# A minibinder against a bacterial GNAT family acetyltransferase

The target was a bacterial protein assigned to the GNAT family of acetyltransferases, possibly a single domain of a larger protein.

Target sequence: MIDLHGQISFAFLKKSRFTGSYKGMRYLLQKQEREKEAPKEEPPAGEDPGEKQAPVTKTVLEAVIWPEPFNYEVTKADKKHGKDFPFCEDGLWEAVGWLNREFEAGHF

Starting binder, 70 residues: SEEERLAEELERAMREAKEVIRRMNIAELRMLSHEQYLRFGRSNMPGLFAGFPDQMVVNIVYNVLDDMPQ

Co-folded model of the target and the binder:
Amino acid sequence: MIDLHGQISFAFLKKSRFTGSYKGMRYLLQKQEREKEAPKEEPPAGEDPGEKQAPVTKTVLEAVIWPEPFNYEVTKADKKHGKDFPFCEDGLWEAVGWLNREFEAGHF
Amino acid sequence: SEEERLAEELERAMREAKEVIRRMNIAELRMLSHEQYLRFGRSNMPGLFAGFPDQMVVNIVYNVLDDMPQ
């Protein structure tokens, strides 16, 4: 199984993406910004209602898998499968758990 | 902290591995299998990888190759 305890930490993922390979399954873990759906009827009190609203985003930990032999950039999008996790230490271990479940199920 | 120490150790290992690997034929190295990455890493950088488990040797080599320009 994929075992990254004591080798990778959430502090690493704050700064860098991590890619790995396990028995034919390649994977990526990275910080990602996702667009949230902005509230359309939120009161403008105390805000700058005349300015364009930037999209509200949230930070997640993205996990992506694909089959060997190619790297992330070369591998076609339809061969990649991903899932988002909380961007925190617990989310890192949830993502690794998901990687292992996908590996055991052969979903790559 | 321990988390920051681990991050610094991994970043250092990747930088050192990158200095070795960038002198090589990157296109050929990208074609290696999982098991070949392990043998490559241990054979070419034995001191660097002495403290790493096999899975991390493979992952560090793969990370370095994945981050290099074409």

The site on the target ran from the N-terminal loop, through a short helix carrying Phe12 and Lys15, into a strand spanning Phe18 to Tyr22, with Arg17, Arg26 and Glu68 nearby. The binder met it mainly with helices 1 and 4. All structures and outcomes here were computed from a model's assessment of the interface, and none was measured. Each candidate carried one substitution and was compared with the current lead, initially the starting binder.

## The aromatic patch and the charged edge

The first candidate, Leu10→Ile in binder helix 1, scored below the starting design. Leucine had rested against the target's Phe12 and Phe18. Isoleucine kept Phe12 and reached Ile8 but lost Phe18, as did the binder's Met56. The two isomers are similarly hydrophobic, so shape was the likely cause: isoleucine branches closer to the backbone and apparently covered this patch less well.

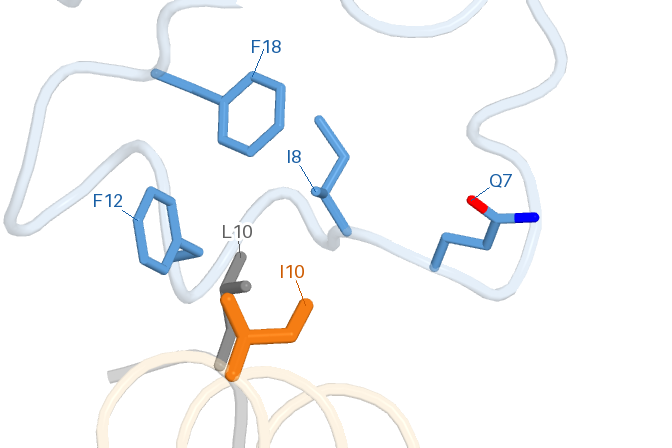
Binder Leu10→Ile beside target Ile8, Phe12 and Phe18, with the old side chain in gray, the new one in orange and target residues in blue. Here and below, any dashes link polar atoms that lie close in one sampled model; the text follows the consensus of the predictions, so the two can differ.

Asp66→Lys, in helix 4, reduced predicted binding. Aspartate had formed a salt bridge with the target's Arg17, although it also lay near the negative Glu73. Lysine packed on Thr19 but put a positive charge beside Arg17. Turning that attraction into repulsion probably outweighed both the relief near Glu73 and a new contact between binder Met31 and target Pro69.

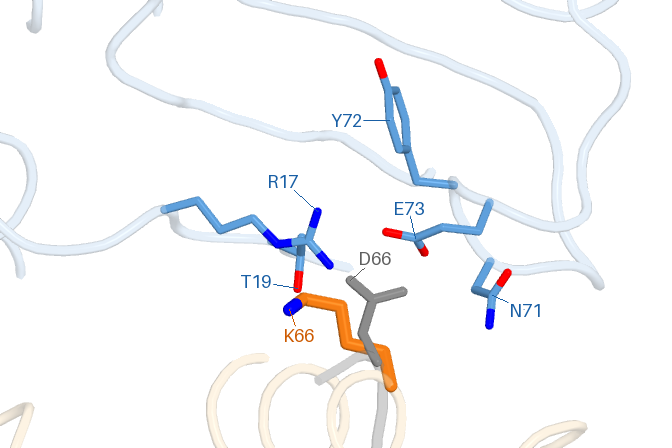
Binder Asp66→Lys with target Arg17, Thr19 and Glu73.

## The target's N terminus and the rim of helix 1

With Gln55→Ile in helix 4, predicted binding was essentially unchanged. Glutamine had hydrogen-bonded to the backbone of the target's Met1 and Asp3 while leaning on Tyr22. Isoleucine cannot make those side-chain bonds, but it kept Tyr22 and added Ile2, suggesting that nonpolar packing could compensate. The lead retained glutamine.

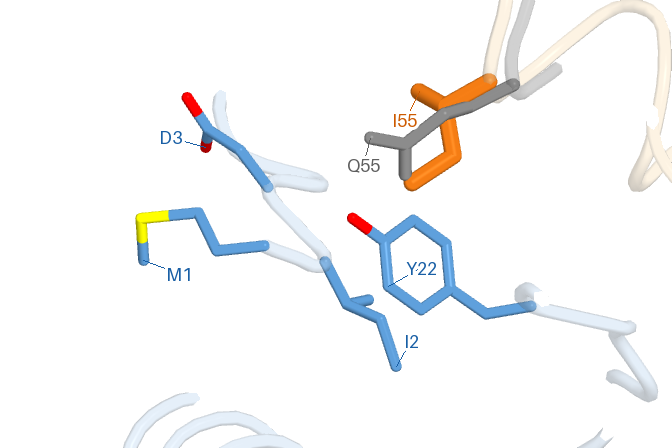
Binder Gln55→Ile with target Met1, Ile2, Asp3 and Tyr22.

Glu4→Ser, in helix 1, scored about level with the current lead. Both side chains only grazed the target's Ala11. Elsewhere, binder His34 met target Tyr22 and binder Gln70 hydrogen-bonded to target Asn71, without evident benefit. The substitution was not kept.

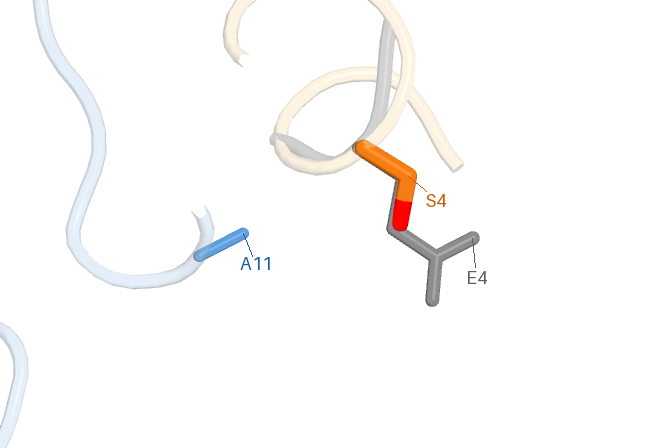
Binder Glu4→Ser near target Ala11.

Glu4→Asp likewise left predicted binding about where it was. The shorter acid still only brushed the target's Ala11. Together with the serine result, this suggested that neither length nor charge mattered much at this peripheral position, and Glu4 stayed.

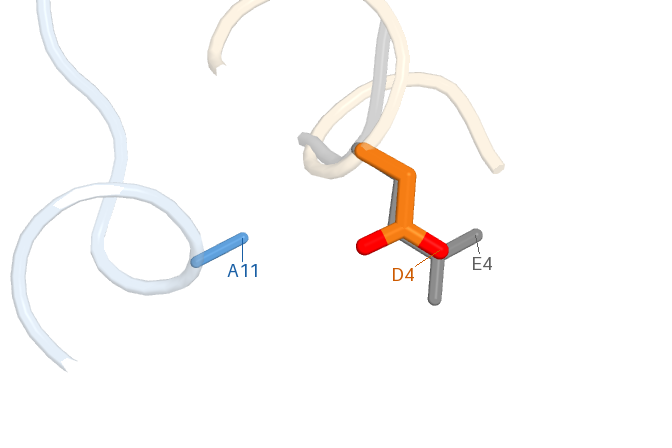
Binder Glu4→Asp near target Ala11.

## Along the target's strand

His34→Ser, in helix 3, improved predicted binding and became the current lead. Histidine had hovered by the target's Ser21, Tyr22 and Lys23 with little real contact, whereas serine made a hydrogen bond to Ser21. A small hydroxyl side chain seemed to suit this polar spot better than a loosely placed ring, even though binder Asn63 stopped packing on target Thr19.

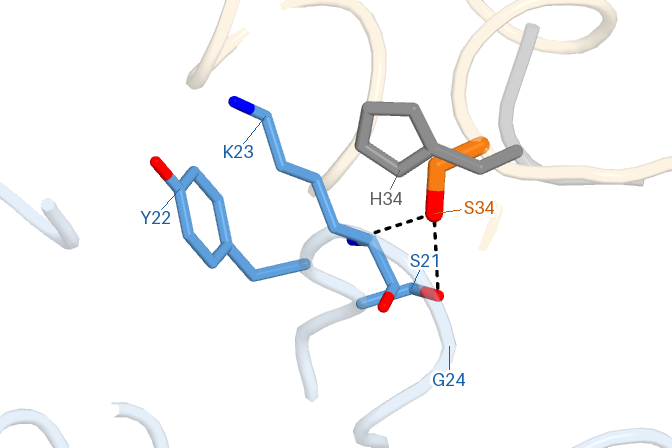
Binder His34→Ser with target Ser21, Tyr22 and Lys23.

The candidate carrying Asn59→Ala in helix 4 scored below this lead. Asparagine had lain against the target's Phe18 and Gly20, with hydrogen bonds to the Ser21 backbone and to Tyr27. Alanine preserved only the Phe18 contact. An amide can both donate and accept hydrogen bonds, and its loss was apparently not offset by new bonds from binder Ser34 to target Glu68.

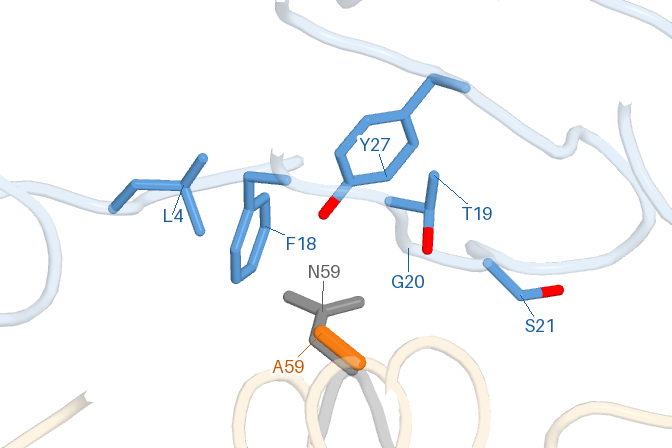
Binder Asn59→Ala with target Phe18, Gly20, Ser21 and Tyr27.

Predicted binding fell with Asn63→Arg, one helical turn further on. Asparagine had hydrogen-bonded to both the backbone and side chain of the target's Thr19. Arginine instead bonded to Ser16 and the Arg17 backbone, packing against Arg17 despite their shared positive charge. Leaving Thr19 probably hurt, and the repulsion may have added to the cost.

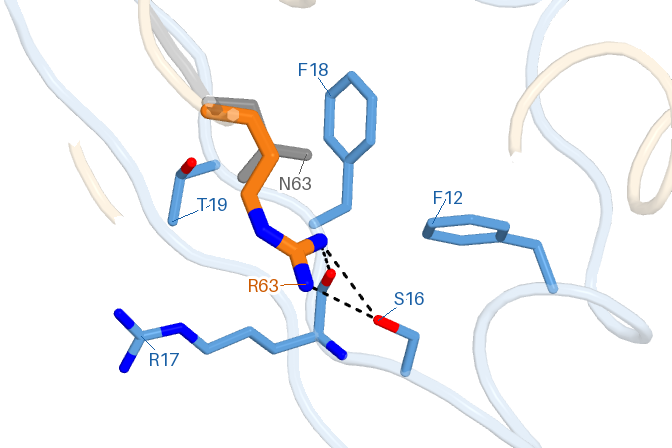
Binder Asn63→Arg with target Ser16, Arg17 and Thr19.

Met56→Leu, also in helix 4, scored below the current lead. Methionine had touched both Gln7 and Phe18 of the target, but leucine reached only Gln7. A flexible, unbranched chain can extend to places that a shorter, branched one cannot. As at binder position 10, a poorer prediction accompanied lost contact with Phe18.

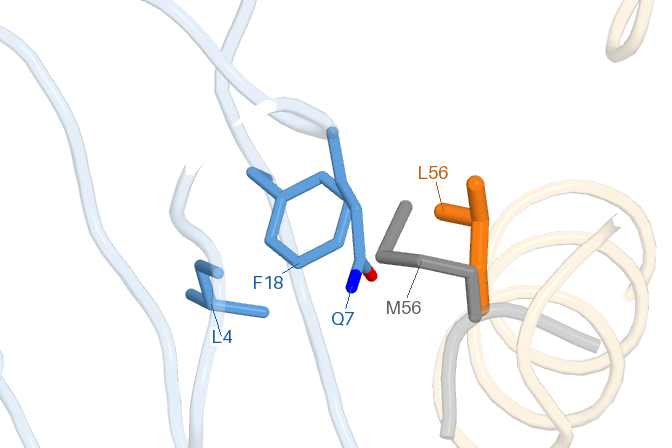
Binder Met56→Leu with target Gln7 and Phe18.

Asn63→Tyr reduced predicted binding sharply. The hydrogen bonds to the target's Thr19 disappeared, and the ring merely skimmed Ser16, Arg17 and Thr19. Arginine had at least found other partners, while tyrosine found none, which may explain the larger penalty. Both results suggested that a large side chain here could not engage the strand as asparagine did.

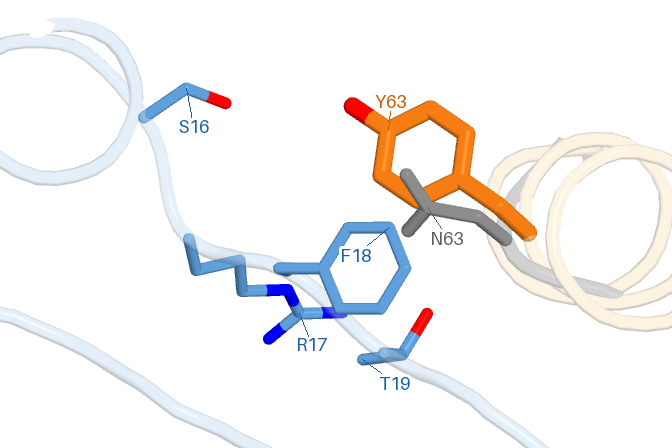
Binder Asn63→Tyr with target Ser16, Arg17 and Thr19.

## Around the target's Gly6 to Ser9 loop

Leu6→Ile, in helix 1, scored above the current lead and was carried forward. Leucine had contacted only the target's Gly6, while isoleucine lay along Gly6, Gln7, Ile8 and Ser9. Binder Asn63 also regained packing on target Phe18 and Thr19, although binder Asp66 lost touch with target Asn71 and Tyr72. The broader fit to the loop was the likeliest source of the gain. The same exchange had been unfavorable at binder position 10, a reminder that the value of branching depends on the surface opposite.

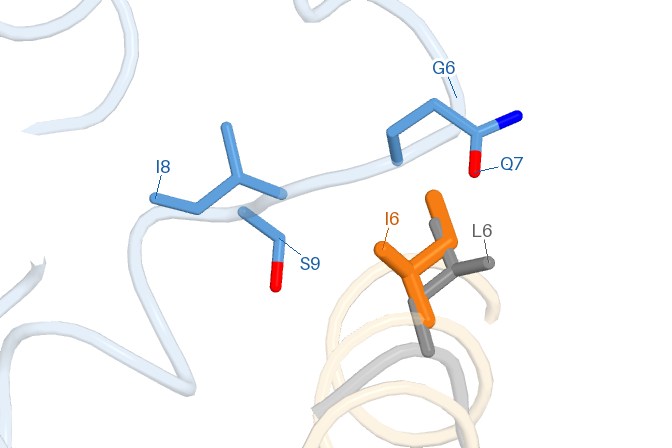
Binder Leu6→Ile with target Gly6, Gln7, Ile8 and Ser9.

Glu3→Lys, also in helix 1, made no appreciable difference to predicted binding. Either residue hydrogen-bonded through its backbone to the target's Ser9 and packed on Ser9 and Glu89. Lysine removed the like-charge pairing with Glu89 but formed no salt bridge. The useful contacts seemed indifferent to charge, and the lead kept Glu3.

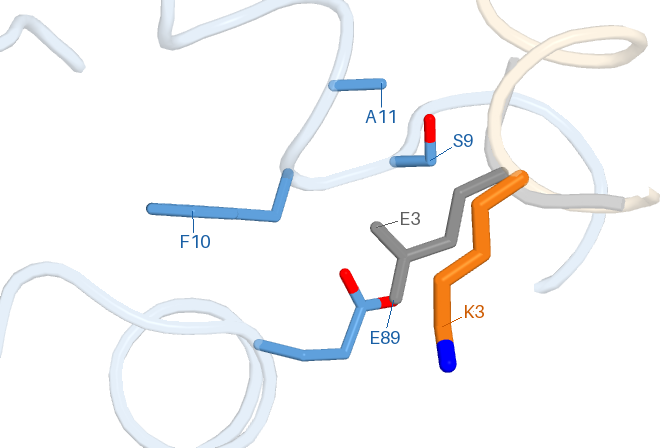
Binder Glu3→Lys with target Ser9 and Glu89.

Predicted binding improved with Pro53→Ser, in the loop before helix 4, and this candidate became the lead. Proline had simply rested on the target's Gln7. Serine hydrogen-bonded to it through both side chain and backbone, and the backbone of binder Gly51 joined in. Proline lacks a backbone NH and restricts the chain, so replacing it plausibly let the loop engage Gln7. More distant shifts may also have counted: binder Tyr62 and Asp66 gained hydrogen bonds to target Glu68 and Thr19, respectively, while binder Ser34 lost its bond to target Ser21.

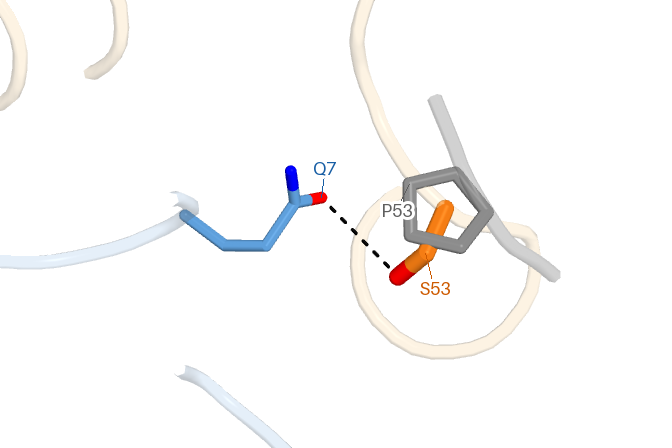
Binder Pro53→Ser with target Gln7.

## The binding face of helix 4

The Tyr62→Arg candidate scored below the current lead. Tyrosine had packed on the target's Ser21 and Arg26 and hydrogen-bonded to Glu68. Arginine kept that packing, bonded to Ser21 and formed a salt bridge with Glu68, but it also brought positive charge close to Arg26. Binder Met14 meanwhile lost target Phe12. A neutral ring may have been the better match for a surface carrying both charges.

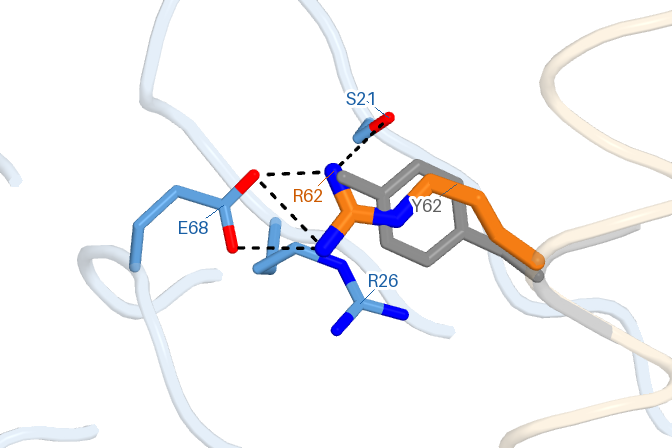
Binder Tyr62→Arg with target Ser21, Arg26 and Glu68.

Gln55→Val scored far below the lead. Glutamine's hydrogen bonds to the target's Met1 and Asp3 and its packing on Tyr22 all vanished, leaving valine in only faint contact with Leu4. Further along the helix, binder Tyr62 lost its bond to target Glu68, and binder Asp66 traded target Thr19 and Arg26 for Arg17 and Asn71. Isoleucine, tested on an earlier lead, had replaced the hydrogen bonds with packing. Valine, one carbon shorter, appeared unable to supply either.

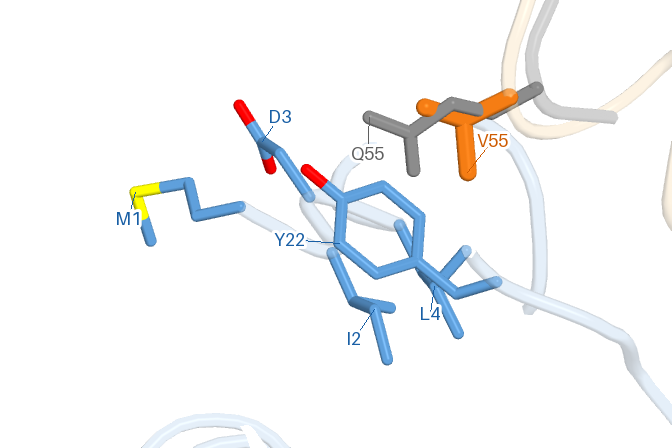
Binder Gln55→Val with target Met1, Asp3, Leu4 and Tyr22.

Met56→Tyr reduced predicted binding. The new residue packed on the target's Gln7 and made a backbone hydrogen bond to it, but like leucine it missed Phe18. Binder Met14 lost Phe18 as well, and the backbone bonds from binder Gly51 and Ser53 to Gln7 broke. The rigid ring seemed to disturb its neighbors more than new bonds around binder Leu32 and Ser34 could repay.

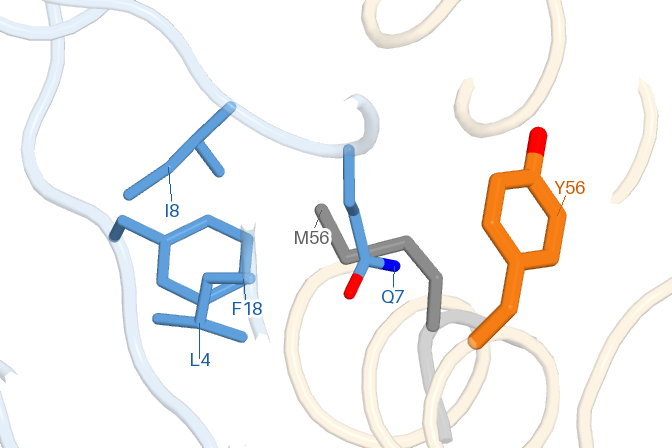
Binder Met56→Tyr with target Gln7 and Phe18.

Asn63→Thr scored above the current lead and was kept. In that lead, asparagine had packed on the target's Phe18 and Thr19 and bonded to the Thr19 backbone. Threonine gave up the packing but preserved the bond to that backbone and added one from its own backbone to Thr19. Nearby, binder Tyr62 settled on target Gly20, the backbone of binder Asp66 bonded to target Arg17, and binder Ser34 replaced Tyr62 as the partner of target Glu68. A compact polar residue may have let the helix sit closer to the strand, consistent with the poorer predictions for arginine and tyrosine.

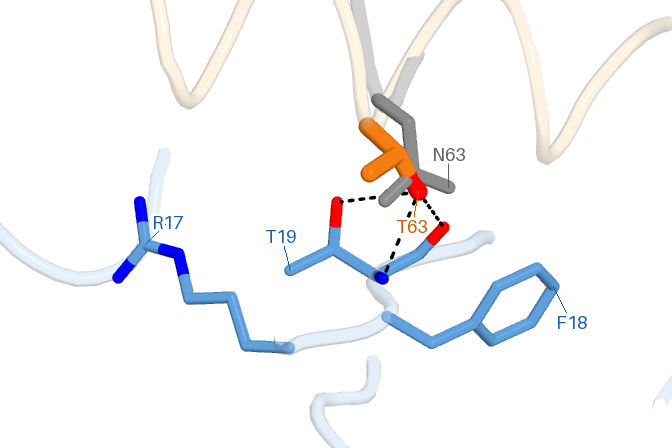
Binder Asn63→Thr with target Arg17, Phe18 and Thr19.

## The resulting complex

The best design combined His34→Ser, Leu6→Ile, Pro53→Ser and Asn63→Thr. It scored far above the starting binder, and its interface was predicted with confidence.

Final binder sequence: SEEERIAEELERAMREAKEVIRRMNIAELRMLSSEQYLRFGRSNMPGLFAGFSDQMVVNIVYTVLDDMPQ

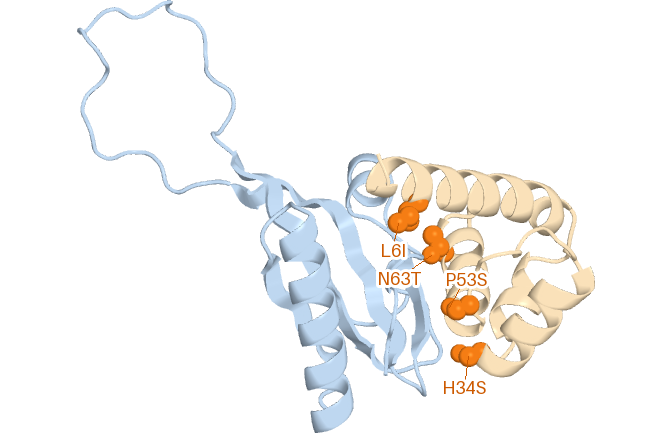
The whole final complex, with the target in pale blue, the binder in pale orange and the side chains that differ from the start as orange spheres.

## What this target wants from a binder

The predictions favored close nonpolar cover of the target's Phe12 and Phe18, supplied by binder Leu10, Met14 and Met56. Along the target's N-terminal loop, they favored isoleucine at binder position 6 and serine at 53, the latter hydrogen-bonding to target Gln7. Binder position 55 needed enough reach to engage the target's N terminus and Tyr22, which glutamine or isoleucine provided.

Against the target's strand, the modelled preference was for compact polar side chains on the binder: asparagine at 59 for target Ser21 and Tyr27, and threonine at 63 for target Thr19. Serine was favored at nearby binder position 34, where its final partner was target Glu68. Tyrosine suited binder position 62, and aspartate suited 66, near the target's Arg17 and Arg26. Binder positions 3 and 4 tolerated the substitutions tried.

The predictions argued against replacements at binder positions 10 and 56 that lost target Phe18, against shortening 55 to valine or 59 to alanine, and against bulk at 63. They also disfavored positive charge at binder positions 62, 63 and 66, each within reach of a target arginine.